Designing a minibinder against a Glomeraceae kinase-like domain

This site asks a binder to cover hydrophobic side chains while satisfying the polar groups scattered among them. The target, a kinase-like domain-containing protein from Glomeraceae, presents helices on which isoleucines and valines lie beside lysines and asparagines, next to a loop with exposed backbone. Burying those polar groups without partners costs energy.

Nothing here comes from a binding experiment: every structure and outcome is computed.

Target sequence: MSWFTKDPLDGNYMLVMSEMDTDLRKYLRQNHNQLTWKERVKIIFLLVTSLYYIHKENAIHGDLHSGNVLYSELNDDWCIGDLGFCGLPGKSSKYLCGNLPYIAPEVIKGKEYTFKSDIYSVAMLMWEISSGQPPYINYEHDNNLAINIVNGMRPKVVFGTPLIYKNIMKQCWDADPLKGLISKHLRIKYHIIIIY

Starting binder: DLTVEVEVVLPRLDRGLRATLTVMVLRDDRVIGNASREASPDGVRWRPRLTAPPDARIAAVAIIRRRDGAPASMAVAPTGERVRPAR

Here is the predicted structure of the unmutated complex.
Amino acid sequence: MSWFTKDPLDGNYMLVMSEMDTDLRKYLRQNHNQLTWKERVKIIFLLVTSLYYIHKENAIHGDLHSGNVLYSELNDDWCIGDLGFCGLPGKSSKYLCGNLPYIAPEVIKGKEYTFKSDIYSVAMLMWEISSGQPPYINYEHDNNLAINIVNGMRPKVVFGTPLIYKNIMKQCWDADPLKGLISKHLRIKYHIIIIY
Amino acid sequence: DLTVEVEVVLPRLDRGLRATLTVMVLRDDRVIGNASREASPDGVRWRPRLTAPPDARIAAVAIIRRRDGAPASMAVAPTGERVRPAR
Repeated sequence: MSWFTKDPLDGNYMLVMSEMDTDLRKYLRQNHNQLTWKERVKIIFLLVTSLYYIHKENAIHGDLHSGNVLYSELNDDWCIGDLGFCGLPGKSSKYLCGNLPYIAPEVIKGKEYTFKSDIYSVAMLMWEISSGQPPYINYEHDNNLAINIVNGMRPKVVFGTPLIYKNIMKQCWDADPLKGLISKHLRIKYHIIIIY
Repeated sequence: DLTVEVEVVLPRLDRGLRATLTVMVLRDDRVIGNASREASPDGVRWRPRLTAPPDARIAAVAIIRRRDGAPASMAVAPTGERVRPAR
């Protein structure tokens, strides 16, 4: 993974960009019906690992969605792109922006964006990986959807989703863990899923 | 319940975008009331009046969409104010 690194000469953070072949939304559109659950879990593990390294540097992503999860054939890896919303010093905005289906309810309610808010977006990505479709694709993305999400609306769990995957996903969209703990916890649960 | 006046300001939108402004009344982290309007292309200064219990919170959002139906973006102004009596 090479999306974010510190410049050894002056100590400032540098955004490292590598050549990417496709994004998750396009990949799922093309391949969803052919993916095994092992392959789906691998995508989640790589995505969460990428997010862990962002959080470890005390940064948030702030705009996770399937168009920002990128695949590199060269590295055989999935990583998170478009770090323009990272919480670096001097890059903060008065306004919190994002793609409505992936925005945590607390952010819609006007609370601060946190590491937990990124984890909520991971839950929506887990659902998208399980279903092959972007969340809420059949809804108007308007104020009524935003109100419904604030009031507890969540995607319907896809028939045939493994219990462990479902439980982790529900934990991510309802849980309130500490920043480093949640990313590390997800990697441990993913390892368990691979063994079974 | 109290009458609350909220000021919402949205600047001019880029061409090809439209926005719906929504003010929400929140109690116990649930939406219990709301008001909405479409933003003018030139921007908008909007002062809705809402009915809210004394301990409610107010949140304001702009739901920004492309006119061609592409998925929505959202902008949230940071709010933390509790309900106070209207003047």

The binder has 87 residues, so any higher number belongs to the target. At the start, binder M24, L26, V31 and I63 sit on strands facing the target helices, D29 pairs with target K109, and M74 and V76 make backbone hydrogen bonds to the target loop. Each mutant is compared with its parent, the best design up to that point.

V31G/I63V/T79V is a far poorer predicted binder. In the parent, V31 on strand 3 rests against target I147, V150 and N151, I63 on strand 6 meets D142 and N143, and loop residue T79 only grazes the target. The mutant cannot be placed reliably. Lost packing at 31 and 63 is a plausible cause, as is glycine's weak preference for strands, but the effects cannot be separated.

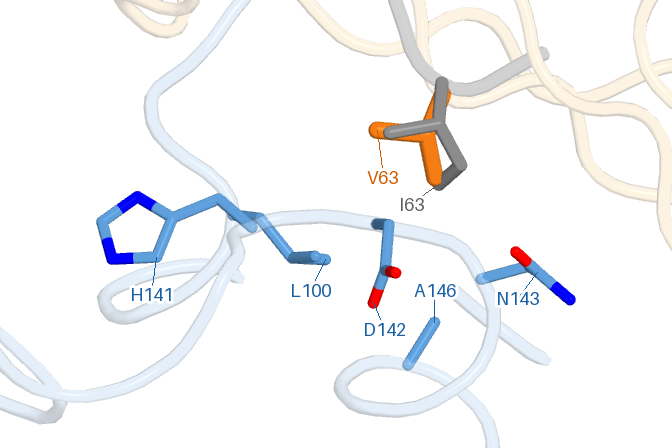
Binder I63V near target L100, H141, D142, N143 and A146, with the old side chain gray, the new one orange and target residues blue. These views use one predicted model apiece and draw its polar contacts as dashes; the discussion ignores those that don't recur across predictions.

T20G/A77N leaves predicted affinity about level. G20 on strand 2 gains a backbone hydrogen bond to target N143, while N77 on strand 7 gives up alanine's packing against Y95. Elsewhere, binder T22 and D29 gain hydrogen bonds and V31 loses its hold on I147 and N151. Gains and losses may cancel, and the parent stays.

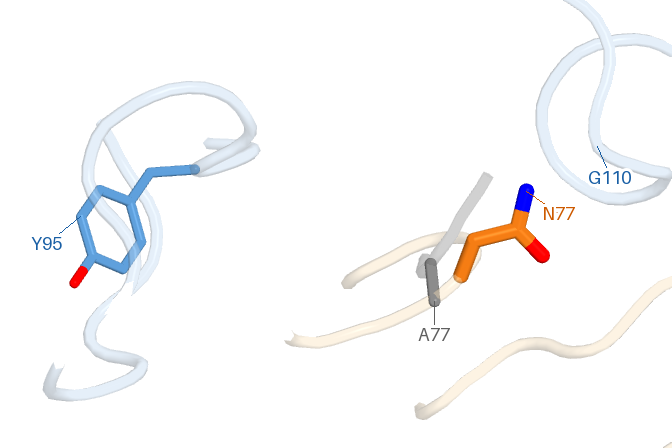
Binder A77N with target Y95 and G110.

With D29Y/V31I/S36R, predicted affinity falls steeply. The parent uses D29 for its salt bridge to target K109, V31 for helix packing and S36 for a hydrogen bond to N143. All three side chains grow and an acid disappears, but no dependable bound model emerges to show what matters most.

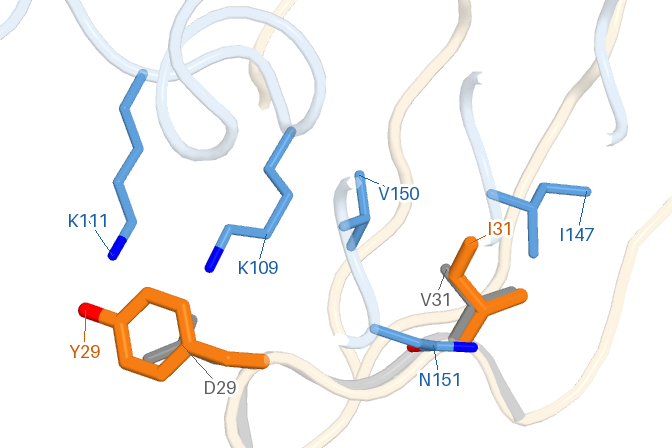
Binder D29Y and V31I, laid onto the parent's pose, with target K109, K111, I147, V150 and N151.

D29Y alone is also a far poorer predicted binder, again without a trustworthy placement. This loop replacement is therefore enough to do the damage. Tyrosine cannot supply the charge that pairs with target K109, which suggests that the salt bridge helps locate the binder, although the ring's bulk could also interfere.

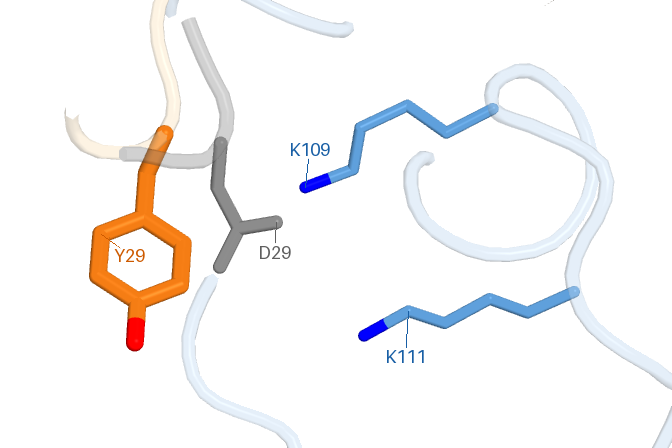
Binder D29Y beside target K109 and K111.

V61I/A77T/T79S is computed to be roughly neutral. On strand 6, I61 packs against target I108, which valine scarcely reaches. T77 keeps the contact with Y95, and S79 remains peripheral. The extra packing brings no evident benefit in this combination, so the starting design remains the parent.

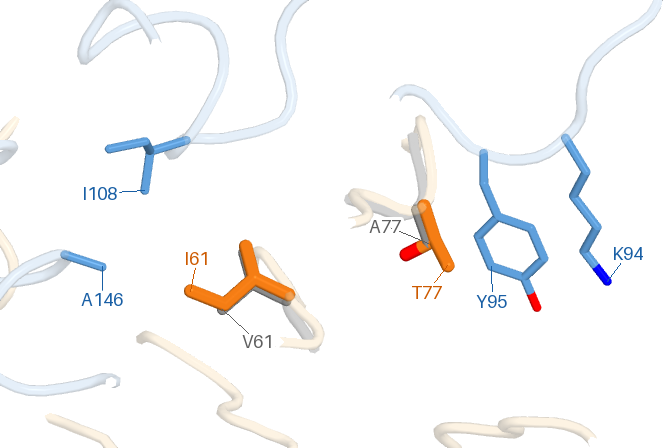
Binder A77T and V61I with target K94, Y95, I108 and A146.

S73P/M74Y/G80P is a better predicted binder and becomes the parent. All three positions are in loops. M74 gives up its packing on target L100, I103 and I108 and its backbone bond to G98, with the tyrosine lying against C97 instead. P73 brushes the target around N99, P80 makes no lasting contact, and binder V76 loses its backbone bond to L96. These contacts do not explain the gain. The prolines may stiffen the loops, but no replacement is tested alone.

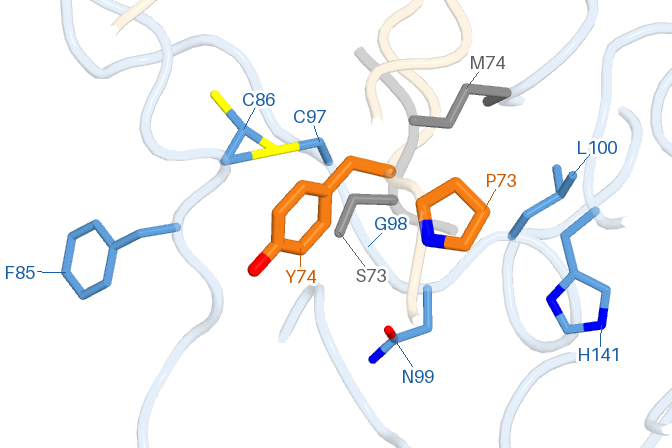
Binder M74Y and S73P with target F85, C86, C97, G98, N99, L100 and H141.

L26V is expected to hurt binding and is dropped. This strand 2 position still packs against target K109, but binder R57 loses its hydrogen bond to the K109 backbone, and I64 loses contact with L88. The longer leucine may set a spacing that suits other parts of the interface.

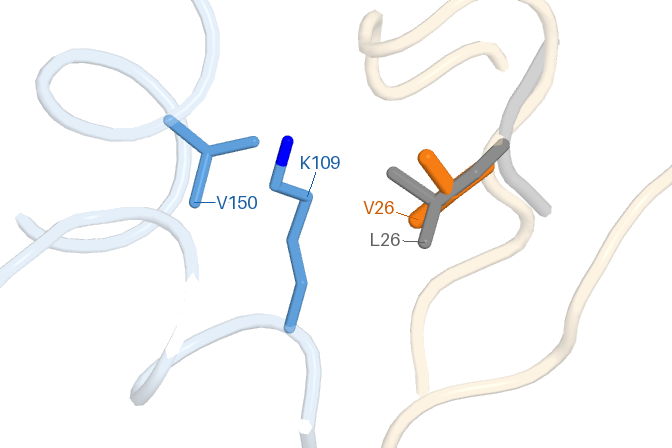
Binder L26V with target K109 and V150.

R65T raises predicted affinity and is carried forward. Arginine on strand 6 only skims target H141 and D142, and threonine only skims H141. The gains appear elsewhere: binder M24 regains packing on I147, and A77 forms a backbone hydrogen bond with L96. A short, strand-favoring side chain may help the sheet settle against the target, an indirect effect.

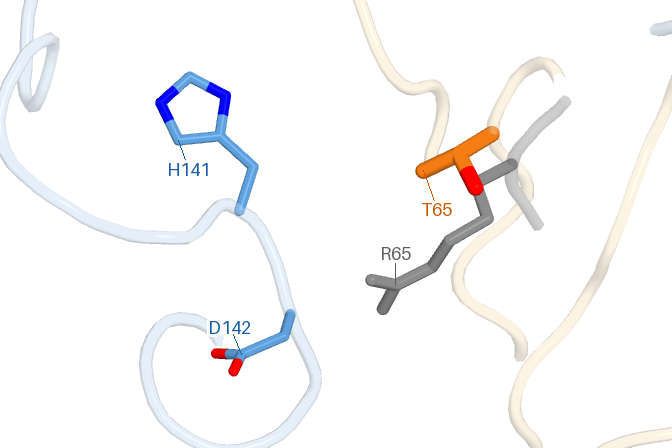
Binder R65T with target H141 and D142.

N34H/V61F is computed to be favorable, and both replacements are kept. H34 on strand 3 lies against target I147, as asparagine does. F61 extends beyond valine's contact with I108 to reach N143 and A146, bridging two helical stretches. The gain comes despite the loss of M24 packing on I147 and of backbone bonds from binder A75 and A77. The ring is an attractive explanation, though H34 may contribute.

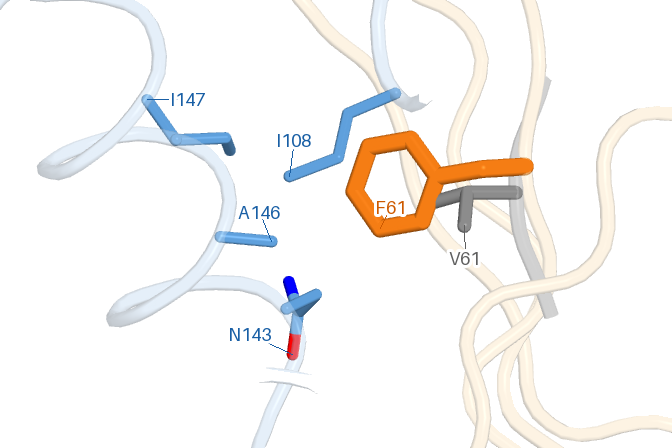
Binder V61F among target I108, N143, A146 and I147.

F61L lowers predicted affinity, so phenylalanine stays. Leucine makes only glancing contact with target I108 and A146 and no longer reaches N143. Binder T22 picks up packing on N143, but M24 loses I108 and I64 loses L88. This single replacement supports a role for the ring itself: hydrophobicity seems insufficient without the reach and shape to span the gap.

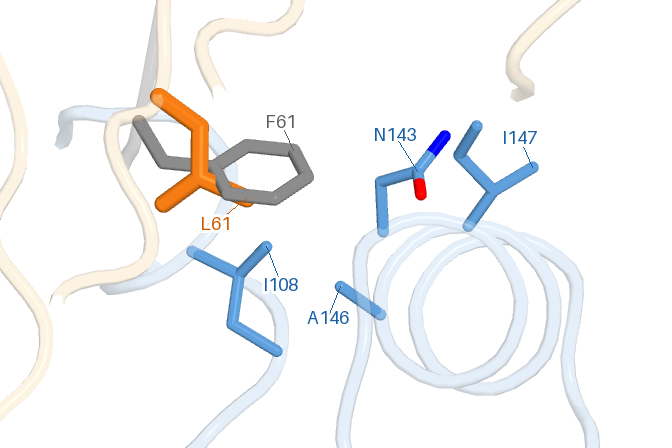
Binder F61L among target I108, N143, A146 and I147.

M24E/F61S/I63M is a far poorer predicted binder. In the parent these positions form a nonpolar patch, with M24 and F61 on target I108 and I63 on L100, D142 and N143. No reliable complex is obtained for the mutant. Putting an acid beside I108 while removing the ring probably spoils that patch, and the part played by M63 is unknown.

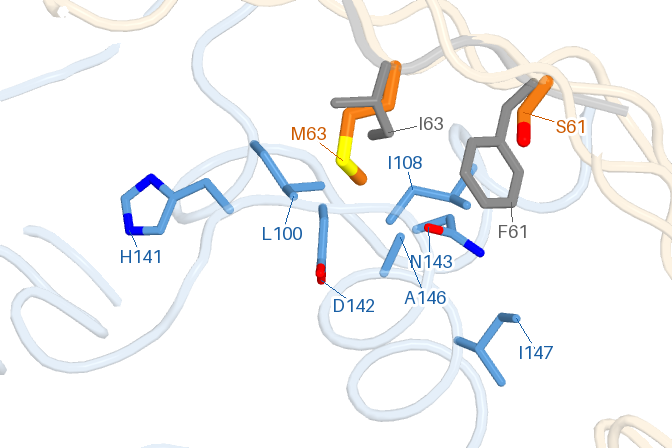
Binder I63M and F61S, laid onto the parent's pose, with target L100, I108, H141, D142, N143, A146 and I147.

I63F is computed to be strongly unfavorable. Phenylalanine keeps contact with target L100 and D142 but loses N143, and neighboring binder I64 comes away from L88. These changes look modest for so large a fall. Isoleucine's compact, branched shape may fit where a second ring beside F61 does not, and it stays in the parent.

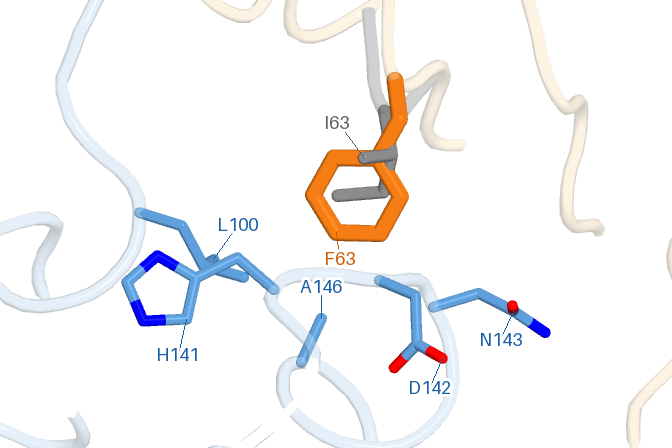
Binder I63F with target L100, H141, D142, N143 and A146.

L26V/V31Y/V76L sends predicted affinity sharply down. Y31 still meets target I147 and N151, but lacks valine's packing on V150 and its backbone bond to N151. V26 keeps K109, and position 76 remains marginal. Binder M24 also moves from I108 to V150, and F61 loses N143. L26V is already unfavorable alone in an earlier parent, and the bulky tyrosine may add to the disturbance.

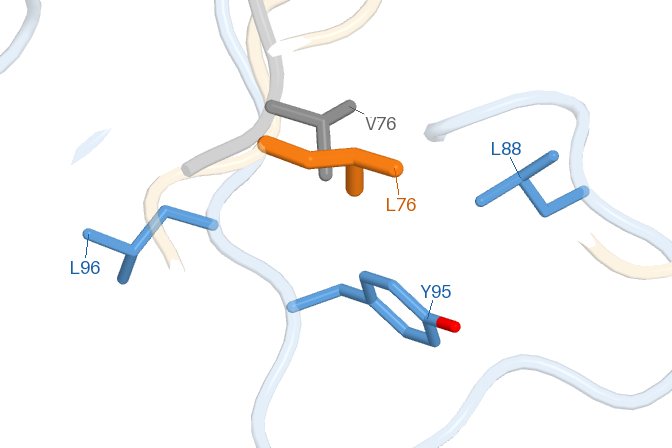
Binder V76L with target L88, Y95 and L96.

L10F/R57F/I64G is expected to hurt binding badly. Position 10 on strand 1 stays at the fringe, near target Y95. On strand 6, F57 loses arginine's hydrogen bond to the K109 backbone, and G64 loses the packing on L88. The binder shifts, and I63 leaves N143. Any relief from removing a positive charge near target K111 is apparently outweighed, perhaps partly because glycine weakens the strand.

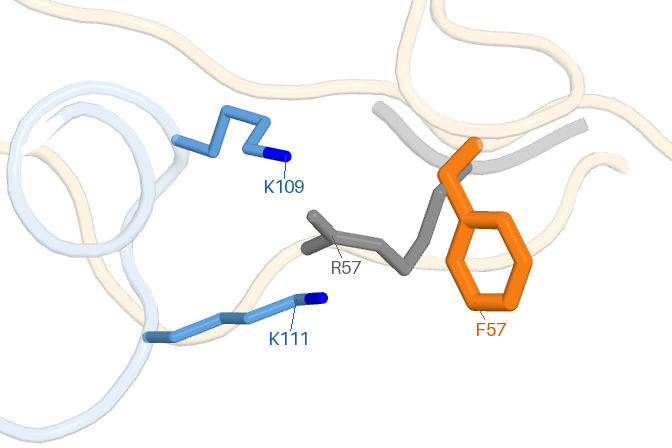
Binder R57F with target K109 and K111.

V9A/A75E/P78Q is a better predicted binder and becomes the parent. A9 loses a faint contact with target Y95, while strand 7 engages much more fully. E75, where alanine only brushes the loop, makes a backbone bond with G98, packs against L100 and H141, and hydrogen bonds to H141 and the L100 backbone. Q78, where proline has no steady contact in the parent, pairs backbones with L96, packs on L96, V107 and G110, and bonds to the backbone of V107 and K111. Binder V76 also pairs with G98. Replacing proline restores a backbone NH, which may help the strand pair with the loop, but the credit belongs to the set.

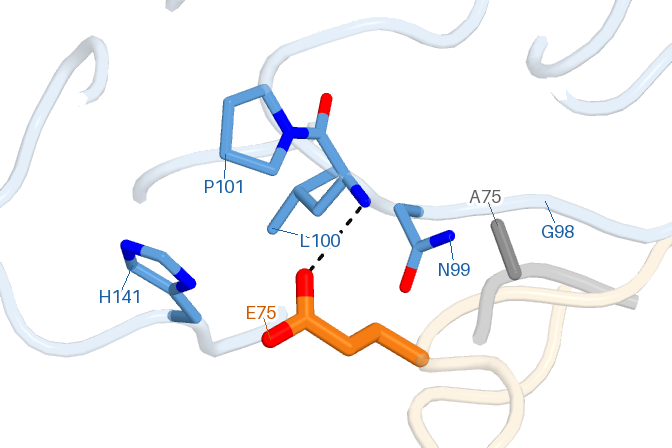
Binder A75E, with the old binder laid onto the new pose, near target G98, N99, L100, P101 and H141.

Y74G leaves predicted affinity essentially unchanged and is not kept. Tyrosine's packing on target C97 gives way to a backbone bond between glycine and L100. Binder E75 loses its contacts with G98 and L100, while I63 gains L100 and Q78 gains C97. The ring seems dispensable in this parent, perhaps because the segment can trade one contact for another.

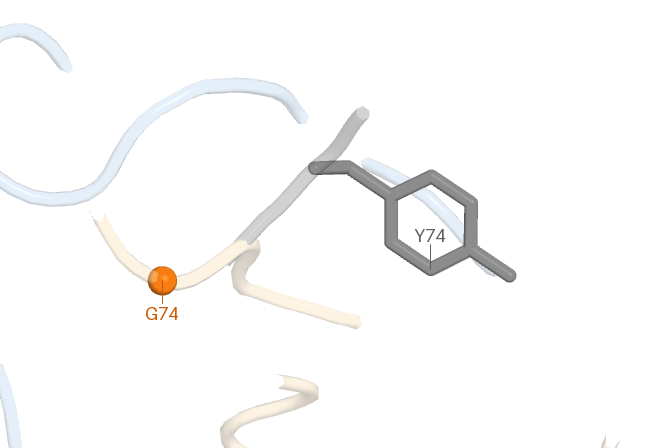
Binder Y74G, with the old binder laid onto the new pose and no target residue near enough to draw.

A72T/A77L/T79I is expected neither to help nor to hurt, and the parent stays. T72 remains barely in reach of target N99, and L77 packs on C97 as alanine does. I79 adds packing on Y95, while binder V76 loses packing on G98. More hydrophobic bulk along this edge brings no clear return.

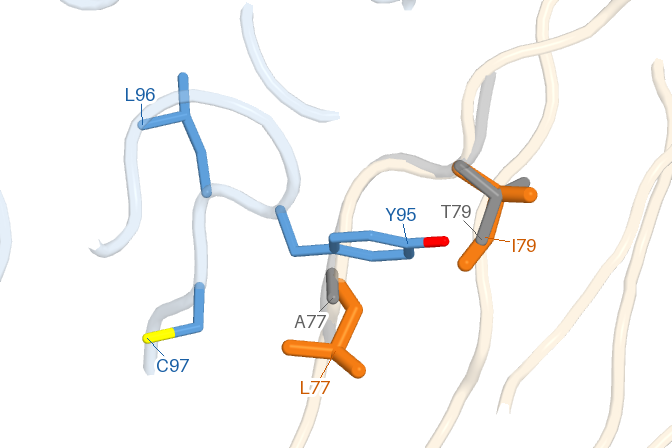
Binder A77L and T79I with target Y95, L96 and C97.

The best design overall is thus V9A/N34H/V61F/R65T/S73P/M74Y/A75E/P78Q/G80P. It is a far better predicted binder than the start, and its interface is modelled with confidence.

Final binder: DLTVEVEVALPRLDRGLRATLTVMVLRDDRVIGHASREASPDGVRWRPRLTAPPDARIAAFAIITRRDGAPAPYEVAQTPERVRPAR

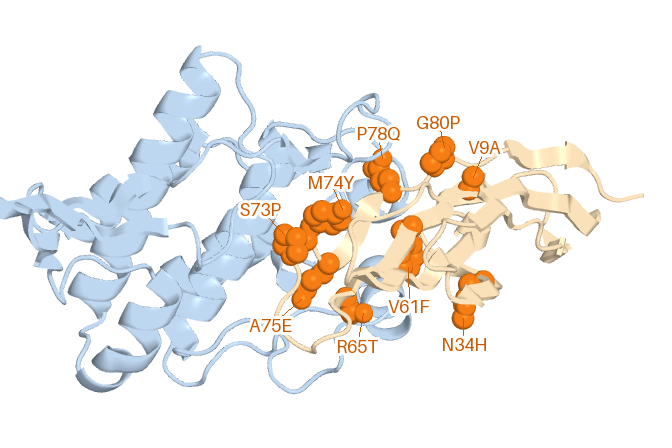
The final complex, with the target pale blue, the binder pale orange and side chains that differ from the start as orange spheres.

Against the target helices, the predictions favor a closely fitted nonpolar face: phenylalanine at binder 61 spanning I108, N143 and A146, isoleucine at 63 against D142 and N143, and leucine at 26 on K109. They also favor keeping aspartate at 29 to pair with that lysine. Single replacements support each of these choices. Binder M24, V31, R57 and I64 look worth keeping too, though that evidence comes only from combined replacements.

Along the target loop, the predictions favor a strand that pairs with the backbone of L96 and G98, with polar side chains such as E75 and Q78 reaching further hydrogen-bond partners. Nearby, threonine is preferred to arginine at binder 65, while 72, 74, 77 and 79 tolerate the variation tried in the last parent. The changes to avoid, as computed, are tyrosine at 29, a ring at 63 and smaller side chains at 26 or 61, and probably also glycine in place of V31 or I64, or polar residues in the patch that covers target I108.